Antibody variants against human RBM12

The target was this sequence from human RNA-binding protein 12 (RBM12): FCVYLKGLPFEAENKHVIDFFKKLDIVEDSIYIAYGPNGKATGEGFVEFRNEADYKAALCRHKQYMGNRFIQVHPITK

The starting binder was an antibody Fv: VH: QVQLVQSGAEVKKPGASVKVSCKASGYTFTSYYMNWVRQAPRQGLEWMGMIQPSEGETRLNQKFKDRVTMTRDTSTSTVYMELSSLRSEDTAVYYCARSGWETGDFYFDYWGQGTLVTVSS VL: DIVMTQTPLSLSVTPGQPASISCRSSESLLFTEGETYFYWYLHKPGQPPQLLIYLGSNRASGVPDRFSGSGSGTDFTLKISRVEAEDVGVYYCMQSKELPYTFGGGTKVEIK

Co-folded model of the target and the binder:
Amino acid sequence: FCVYLKGLPFEAENKHVIDFFKKLDIVEDSIYIAYGPNGKATGEGFVEFRNEADYKAALCRHKQYMGNRFIQVHPITK
Amino acid sequence: QVQLVQSGAEVKKPGASVKVSCKASGYTFTSYYMNWVRQAPRQGLEWMGMIQPSEGETRLNQKFKDRVTMTRDTSTSTVYMELSSLRSEDTAVYYCARSGWETGDFYFDYWGQGTLVTVSS
Amino acid sequence: DIVMTQTPLSLSVTPGQPASISCRSSESLLFTEGETYFYWYLHKPGQPPQLLIYLGSNRASGVPDRFSGSGSGTDFTLKISRVEAEDVGVYYCMQSKELPYTFGGGTKVEIK
Repeated sequence: FCVYLKGLPFEAENKHVIDFFKKLDIVEDSIYIAYGPNGKATGEGFVEFRNEADYKAALCRHKQYMGNRFIQVHPITK
Repeated sequence: QVQLVQSGAEVKKPGASVKVSCKASGYTFTSYYMNWVRQAPRQGLEWMGMIQPSEGETRLNQKFKDRVTMTRDTSTSTVYMELSSLRSEDTAVYYCARSGWETGDFYFDYWGQGTLVTVSS
Repeated sequence: DIVMTQTPLSLSVTPGQPASISCRSSESLLFTEGETYFYWYLHKPGQPPQLLIYLGSNRASGVPDRFSGSGSGTDFTLKISRVEAEDVGVYYCMQSKELPYTFGGGTKVEIK
């Protein structure tokens, strides 16, 4: 039960992802924030949820704000 | 049909507060942000902030954060914007404007008619 | 804050002639999936502002096809192929990529 994140602020950290998905049961060690070759965040990320109900609730947070930027939350198909 | 109807014009003295209302109809009130945008005389448009009416969460322009409060009453489909510690430079027309929340369409498709607030000594 | 810079400040246009308005943002308004969080509004005398163009180039409902938006990244243009009397007003660009939402300073369009 994984989602793909776009639009993360350059200063985003795992704690910001945890807060964005507060009250949902996330797999905290699954949090991934992508960095480019220059060491700056790309705005992309990934996180896993422990159950389907929290995964569906996470998808409903699509285009909600983290700080001054809205976050896109997409389902992942592997 | 979507309609946003605002309260009438107000005249205030410096240091007072003003509370402007915006009553929404013709759509699901809790599914859209309500924004406040003002225009001072011979000035451009300035975004003041927005409220998500479902839970009442606000995002405020930092310029106004300490002086602006946004609230809503879901039973009357009405939002309120209160600006405190008024100054002469707060003289402006204040608009409410709807933007998408669930759709993520962060632009203003419907606007209220505007409310003139005049601050004078 | 993202600064939006509009030019010109005003235009005086003969009816039926084209008009062009420019807006430049201090940061790119392109998002990773290719959407551009850029908009044009028209503020006619005695009316609230109205949406003309959304997401860079899409005309809002009821907007005549003589209006077109173009541009990418930081540089945007609104064109009116043939200006009509009803097009008089002040045109504003806006970005919604980042809070606070910010507007350009406006371009006043008049008929001469």

The site was a largely strand-built surface running from Lys63 to Gln72 of the target, with Lys6 and Gly7 alongside. All structures and binding effects described here were computed, and none were measured. Binder residues carry HC or LC for heavy or light chain, residues without a prefix belong to the target, and numbering is sequential along each chain.

At the start, HC Met50, HC Arg59, HC Phe106, LC Leu99 and LC Tyr101 surrounded the target's Tyr65. Its Phe70 lay against HC Phe106, LC Phe31 and LC Tyr37, and its Arg69 formed a salt bridge with LC Glu98. Each mutant was compared with its parent, the best design up to that point.

The first mutant, LC Lys97Met in CDR-L3, came out level with the parent in the prediction. The lysine had only grazed Asn68 and Phe70, and methionine similarly brushed Arg69 and Phe70. Although LC Glu27 gained a salt bridge to Arg69, trading the charge for a flexible, nonpolar chain brought no clear benefit, and the parent stayed.

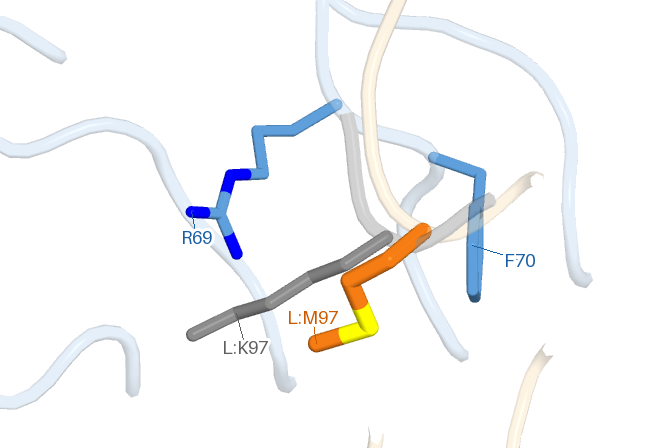
LC Lys97Met is shown with the old side chain in gray, the new one in orange, and target Arg69 and Phe70 in blue. The close-ups each come from a single predicted structure, whose polar contacts are dashed; the text goes by what most predictions agree on, which may be fewer bonds.

LC Lys97Asn also tied with the parent. The short, polar amide only skimmed Arg69 and Phe70. Elsewhere, HC Trp101 settled against His62, Lys63 and Gln64, while HC Phe106 left Tyr65. Removing the positive charge was apparently not enough.

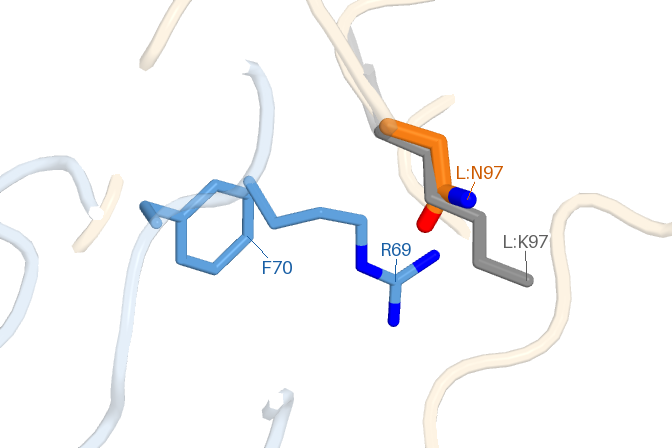
LC Lys97Asn is shown beside target Arg69 and Phe70.

With HC Arg59Leu in CDR-H2, the prediction hardly moved. Arginine had rested on Tyr65 and hydrogen-bonded to the backbone of Tyr65 and Gly67. Leucine kept only the packing, which suggested that those bonds were dispensable, though new contacts from LC Glu33 may have compensated. Arginine was retained.

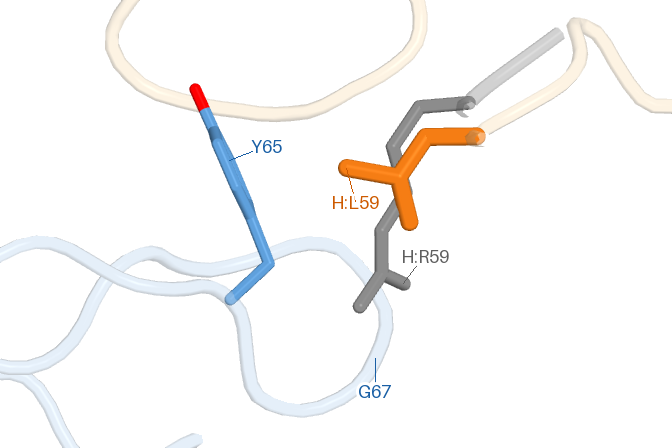
HC Arg59Leu is shown with target Tyr65 and Gly67.

LC Lys97Ile came out ahead in the prediction and became the parent. Isoleucine kept lysine's faint contacts with Asn68 and Phe70 and added an equally faint one with Arg69, too little to explain the result. Since methionine and asparagine had also removed the charge, the advantage perhaps lay in isoleucine's stiff, branched, hydrophobic shape.

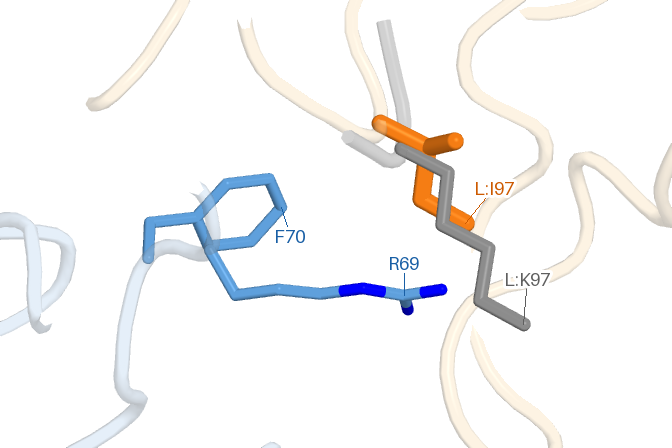
LC Lys97Ile is shown beside target Arg69 and Phe70.

LC Glu33Asn in CDR-L1 fell far behind this parent. The glutamate had held no persistent contact with the target, yet the mutant could not be placed reliably on the site, so contacts offered no explanation. One possibility was that a negative charge here helped attract a surface rich in lysine and arginine.

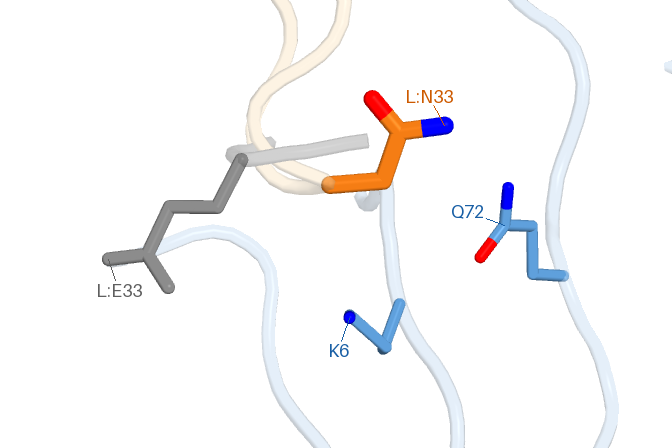
LC Glu33Asn is shown with target Lys6 and Gln72.

The prediction put HC Trp101Ser, in CDR-H3, behind the parent. Tryptophan had lightly touched Gln64, whereas serine found no lasting partner. HC Asp105 gained a salt bridge to Lys63, but HC Gly104 and LC Glu35 lost their bonds to that lysine, and LC Glu33 came near the like-charged Glu44. The cost may have come from this wider rearrangement.

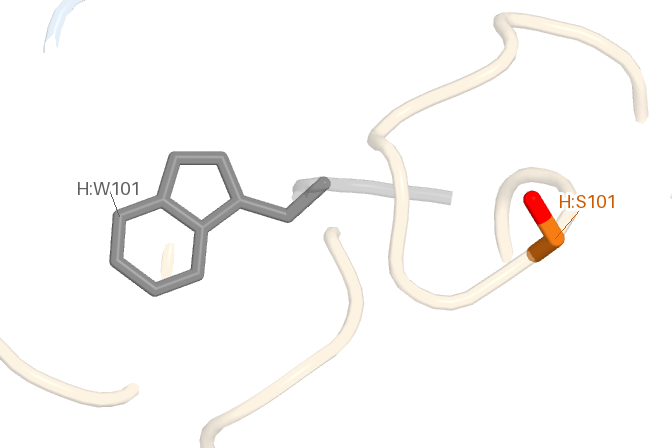
HC Trp101Ser is shown with the old binder laid onto the new pose and no target residue near enough to draw.

HC Arg59Val came out behind as well. Arginine's packing on Tyr65 and its hydrogen bond to that residue's backbone both disappeared, and valine made no stable contact in their place. Given that leucine had been tolerated in the earlier parent, this position seemed to need enough length to reach Tyr65.

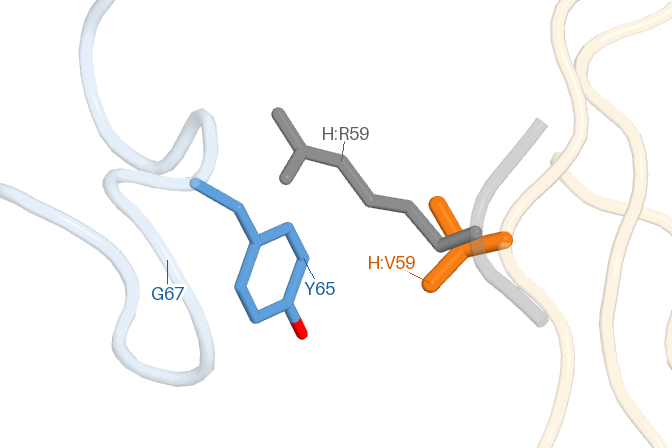
HC Arg59Val is shown with target Tyr65 and Gly67.

LC Glu33Asp moved ahead in the prediction and was carried forward with LC Ile97. Where glutamate had lacked a regular partner, the shorter aspartate formed a salt bridge with Lys63, which LC Glu35 gave up. LC Thr32 gained a hydrogen bond to Gln72, while LC Phe31 lost its contact with Lys6. Asparagine, similar in size but neutral, had fared badly, so the benefit probably required both the charge and the shorter reach.

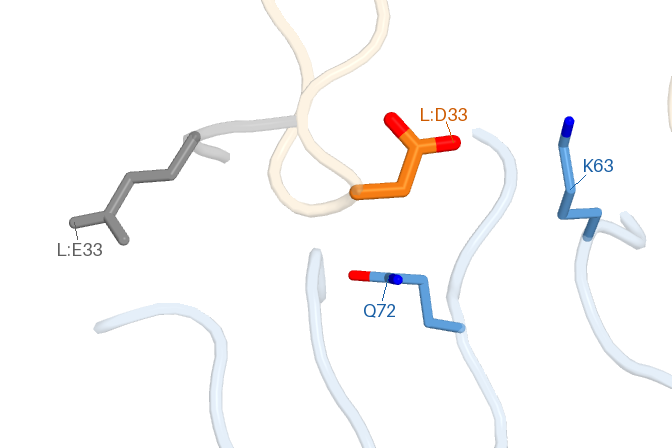
LC Glu33Asp is shown with target Lys63 and Gln72, the old binder laid onto the new pose.

Made again in this new parent, HC Trp101Ser finished about even and was not kept. Tryptophan's glancing contact with Gln64 gave way to a hydrogen bond from the serine's backbone to the same residue. Such a bond needs no large side chain, which may explain why the replacement was tolerated this time.

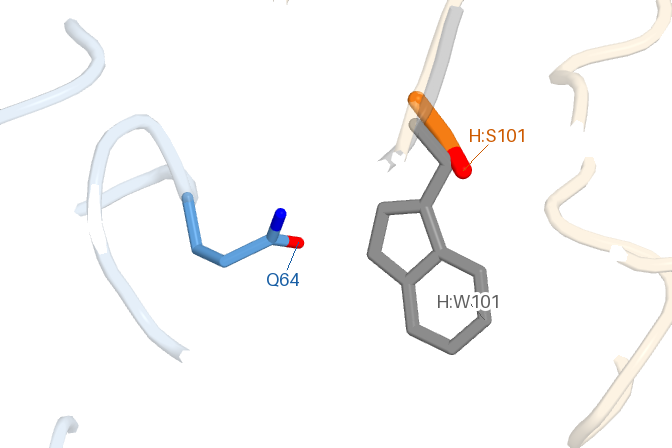
HC Trp101Ser is shown beside target Gln64.

LC Phe31Trp, in CDR-L1, trailed the parent in the prediction. Phenylalanine had lain against Gly7, Phe70 and Gln72, and tryptophan kept the first two but exchanged Gln72 for Arg69. Meanwhile, HC Phe106 lost its packing on Lys63 and Tyr65. The larger ring appeared to disturb the fit of the other aromatic residues around Phe70.

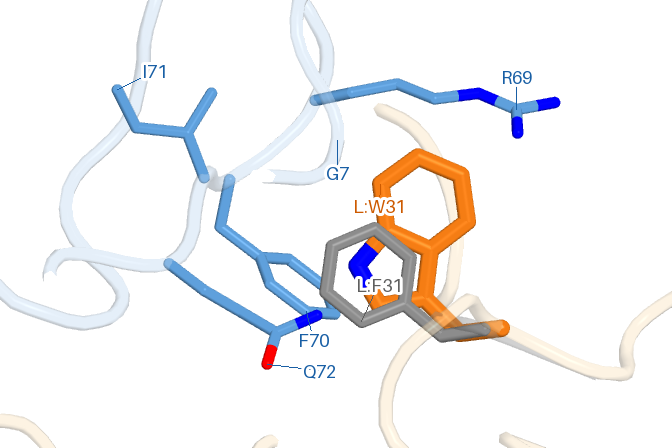
LC Phe31Trp is shown among target Gly7, Arg69, Phe70, Ile71 and Gln72.

The double mutant HC Phe106Tyr/LC Phe31Tyr came out slightly ahead and became the parent. HC Tyr106 stayed on Tyr65 and Phe70, trading its packing on Lys63 for a hydrogen bond to that residue's backbone. LC Tyr31 stayed on Phe70 and Gln72, left Gly7, and bonded to the backbone of Phe70. Each added hydroxyl thus found a partner while the ring remained in use. HC Trp101 also gained hydrogen bonds to Gln64, but the salt bridges from LC Glu27 to Arg69 and LC Asp33 to Lys63 were lost, perhaps limiting the gain. This mutant alone could not show which replacement helped.

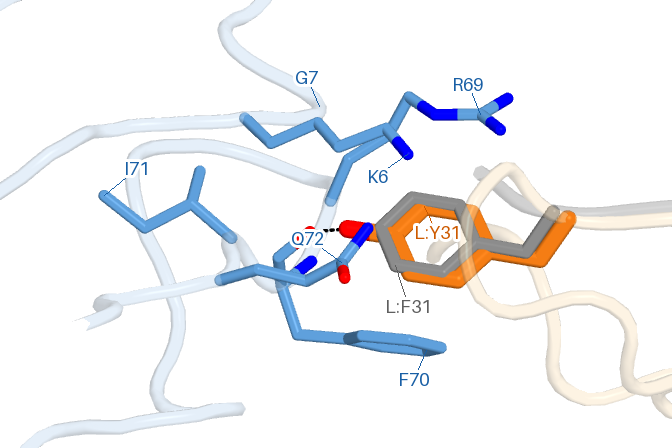
LC Phe31Tyr is shown among target Lys6, Gly7 and Arg69 through Gln72.

The reversal LC Tyr31Phe left the prediction essentially unchanged, so the parent kept both tyrosines. Phenylalanine lost the bond to the Phe70 backbone but regained Gly7, and the salt bridge from LC Glu27 to Arg69 returned. Either ring served here, hinting that HC Tyr106 had supplied the earlier gain, although that margin was small.

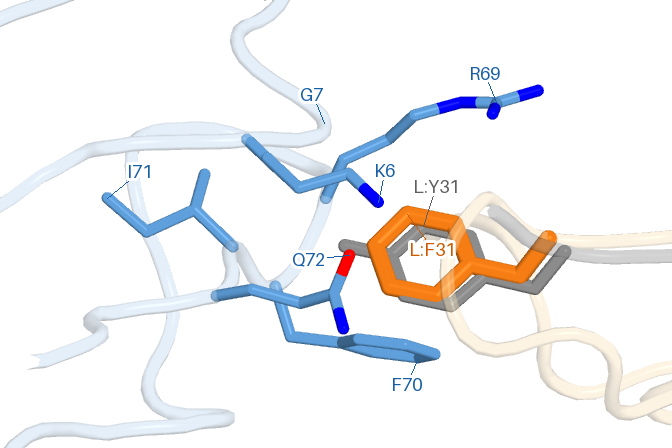
LC Tyr31Phe is shown among target Lys6, Gly7 and Arg69 through Gln72.

HC Tyr106Phe/LC Tyr37Ser came out far behind in the prediction. In the parent, both tyrosines had pressed on Phe70 and hydrogen-bonded to Lys63, but the mutant gave no trustworthy arrangement of the complex to compare. Because earlier parents had accommodated HC Phe106, losing the CDR-L1 ring of LC Tyr37 was the likelier cause, though that replacement was never tested alone.

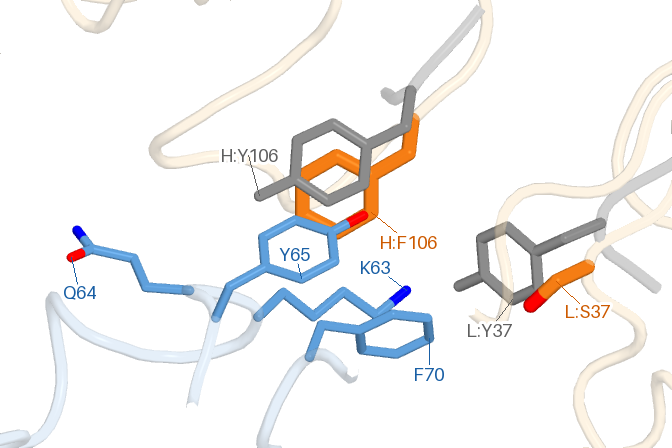
HC Tyr106Phe/LC Tyr37Ser is shown with target Lys63, Gln64, Tyr65 and Phe70.

HC Tyr106Trp slipped slightly behind the parent. Like tyrosine, tryptophan bonded to the Lys63 backbone and lay against Tyr65 and Phe70. LC Tyr101 gained packing on Tyr65, but HC Trp101 lost a hydrogen bond to Gln64 and LC Glu98 its packing on Arg69. The extra bulk may have shifted the surrounding contacts a little.

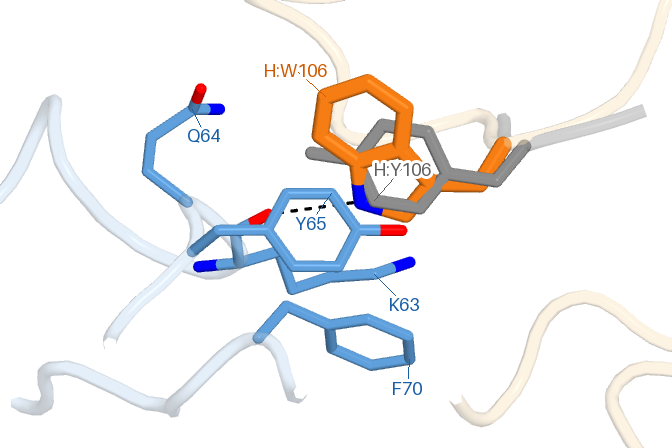
HC Tyr106Trp is shown with target Lys63, Gln64, Tyr65 and Phe70.

The best design overall carried HC Phe106Tyr/LC Phe31Tyr/LC Glu33Asp/LC Lys97Ile. It came out far ahead of the start in the prediction, with a confidently modelled interface.

Its sequence was: VH: QVQLVQSGAEVKKPGASVKVSCKASGYTFTSYYMNWVRQAPRQGLEWMGMIQPSEGETRLNQKFKDRVTMTRDTSTSTVYMELSSLRSEDTAVYYCARSGWETGDYYFDYWGQGTLVTVSS VL: DIVMTQTPLSLSVTPGQPASISCRSSESLLYTDGETYFYWYLHKPGQPPQLLIYLGSNRASGVPDRFSGSGSGTDFTLKISRVEAEDVGVYYCMQSIELPYTFGGGTKVEIK

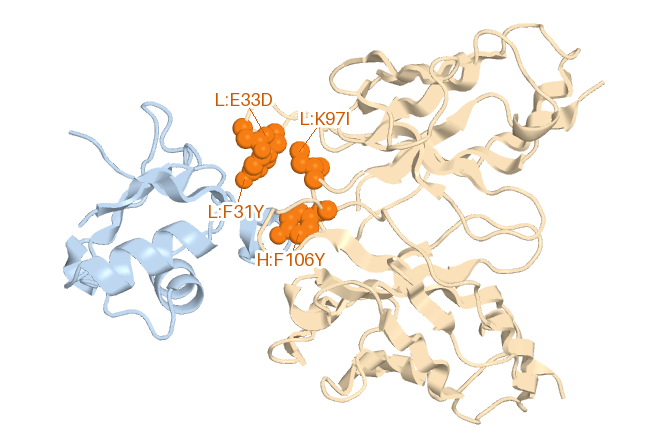
The whole final complex is shown with the target in pale blue, the binder in pale orange, and side chains that differ from the start as orange spheres.

Taken together, the predictions favored a binder that enclosed the target's Tyr65 and Phe70 and hydrogen-bonded to the nearby backbone. HC position 106 spanned both rings and did best, narrowly, as tyrosine. On the Phe70 side sat LC Tyr37 and either tyrosine or phenylalanine at LC position 31. On the Tyr65 side, the unvaried HC Met50, LC Leu99 and LC Tyr101 were joined by a side chain with enough reach, arginine or leucine, at HC position 59. Around this core, the preferred design placed LC Ile97 and the acidic LC Glu98 against Arg69, kept HC Trp101 by Gln64, and had aspartate at LC position 33, even though its salt bridge did not persist.

The predictions argued against tryptophan at LC position 31 and, mildly, at HC position 106, against the short valine at HC position 59, and strongly against the neutral asparagine at LC position 33. Serine was at best neutral in place of HC Trp101 and probably damaging in place of LC Tyr37.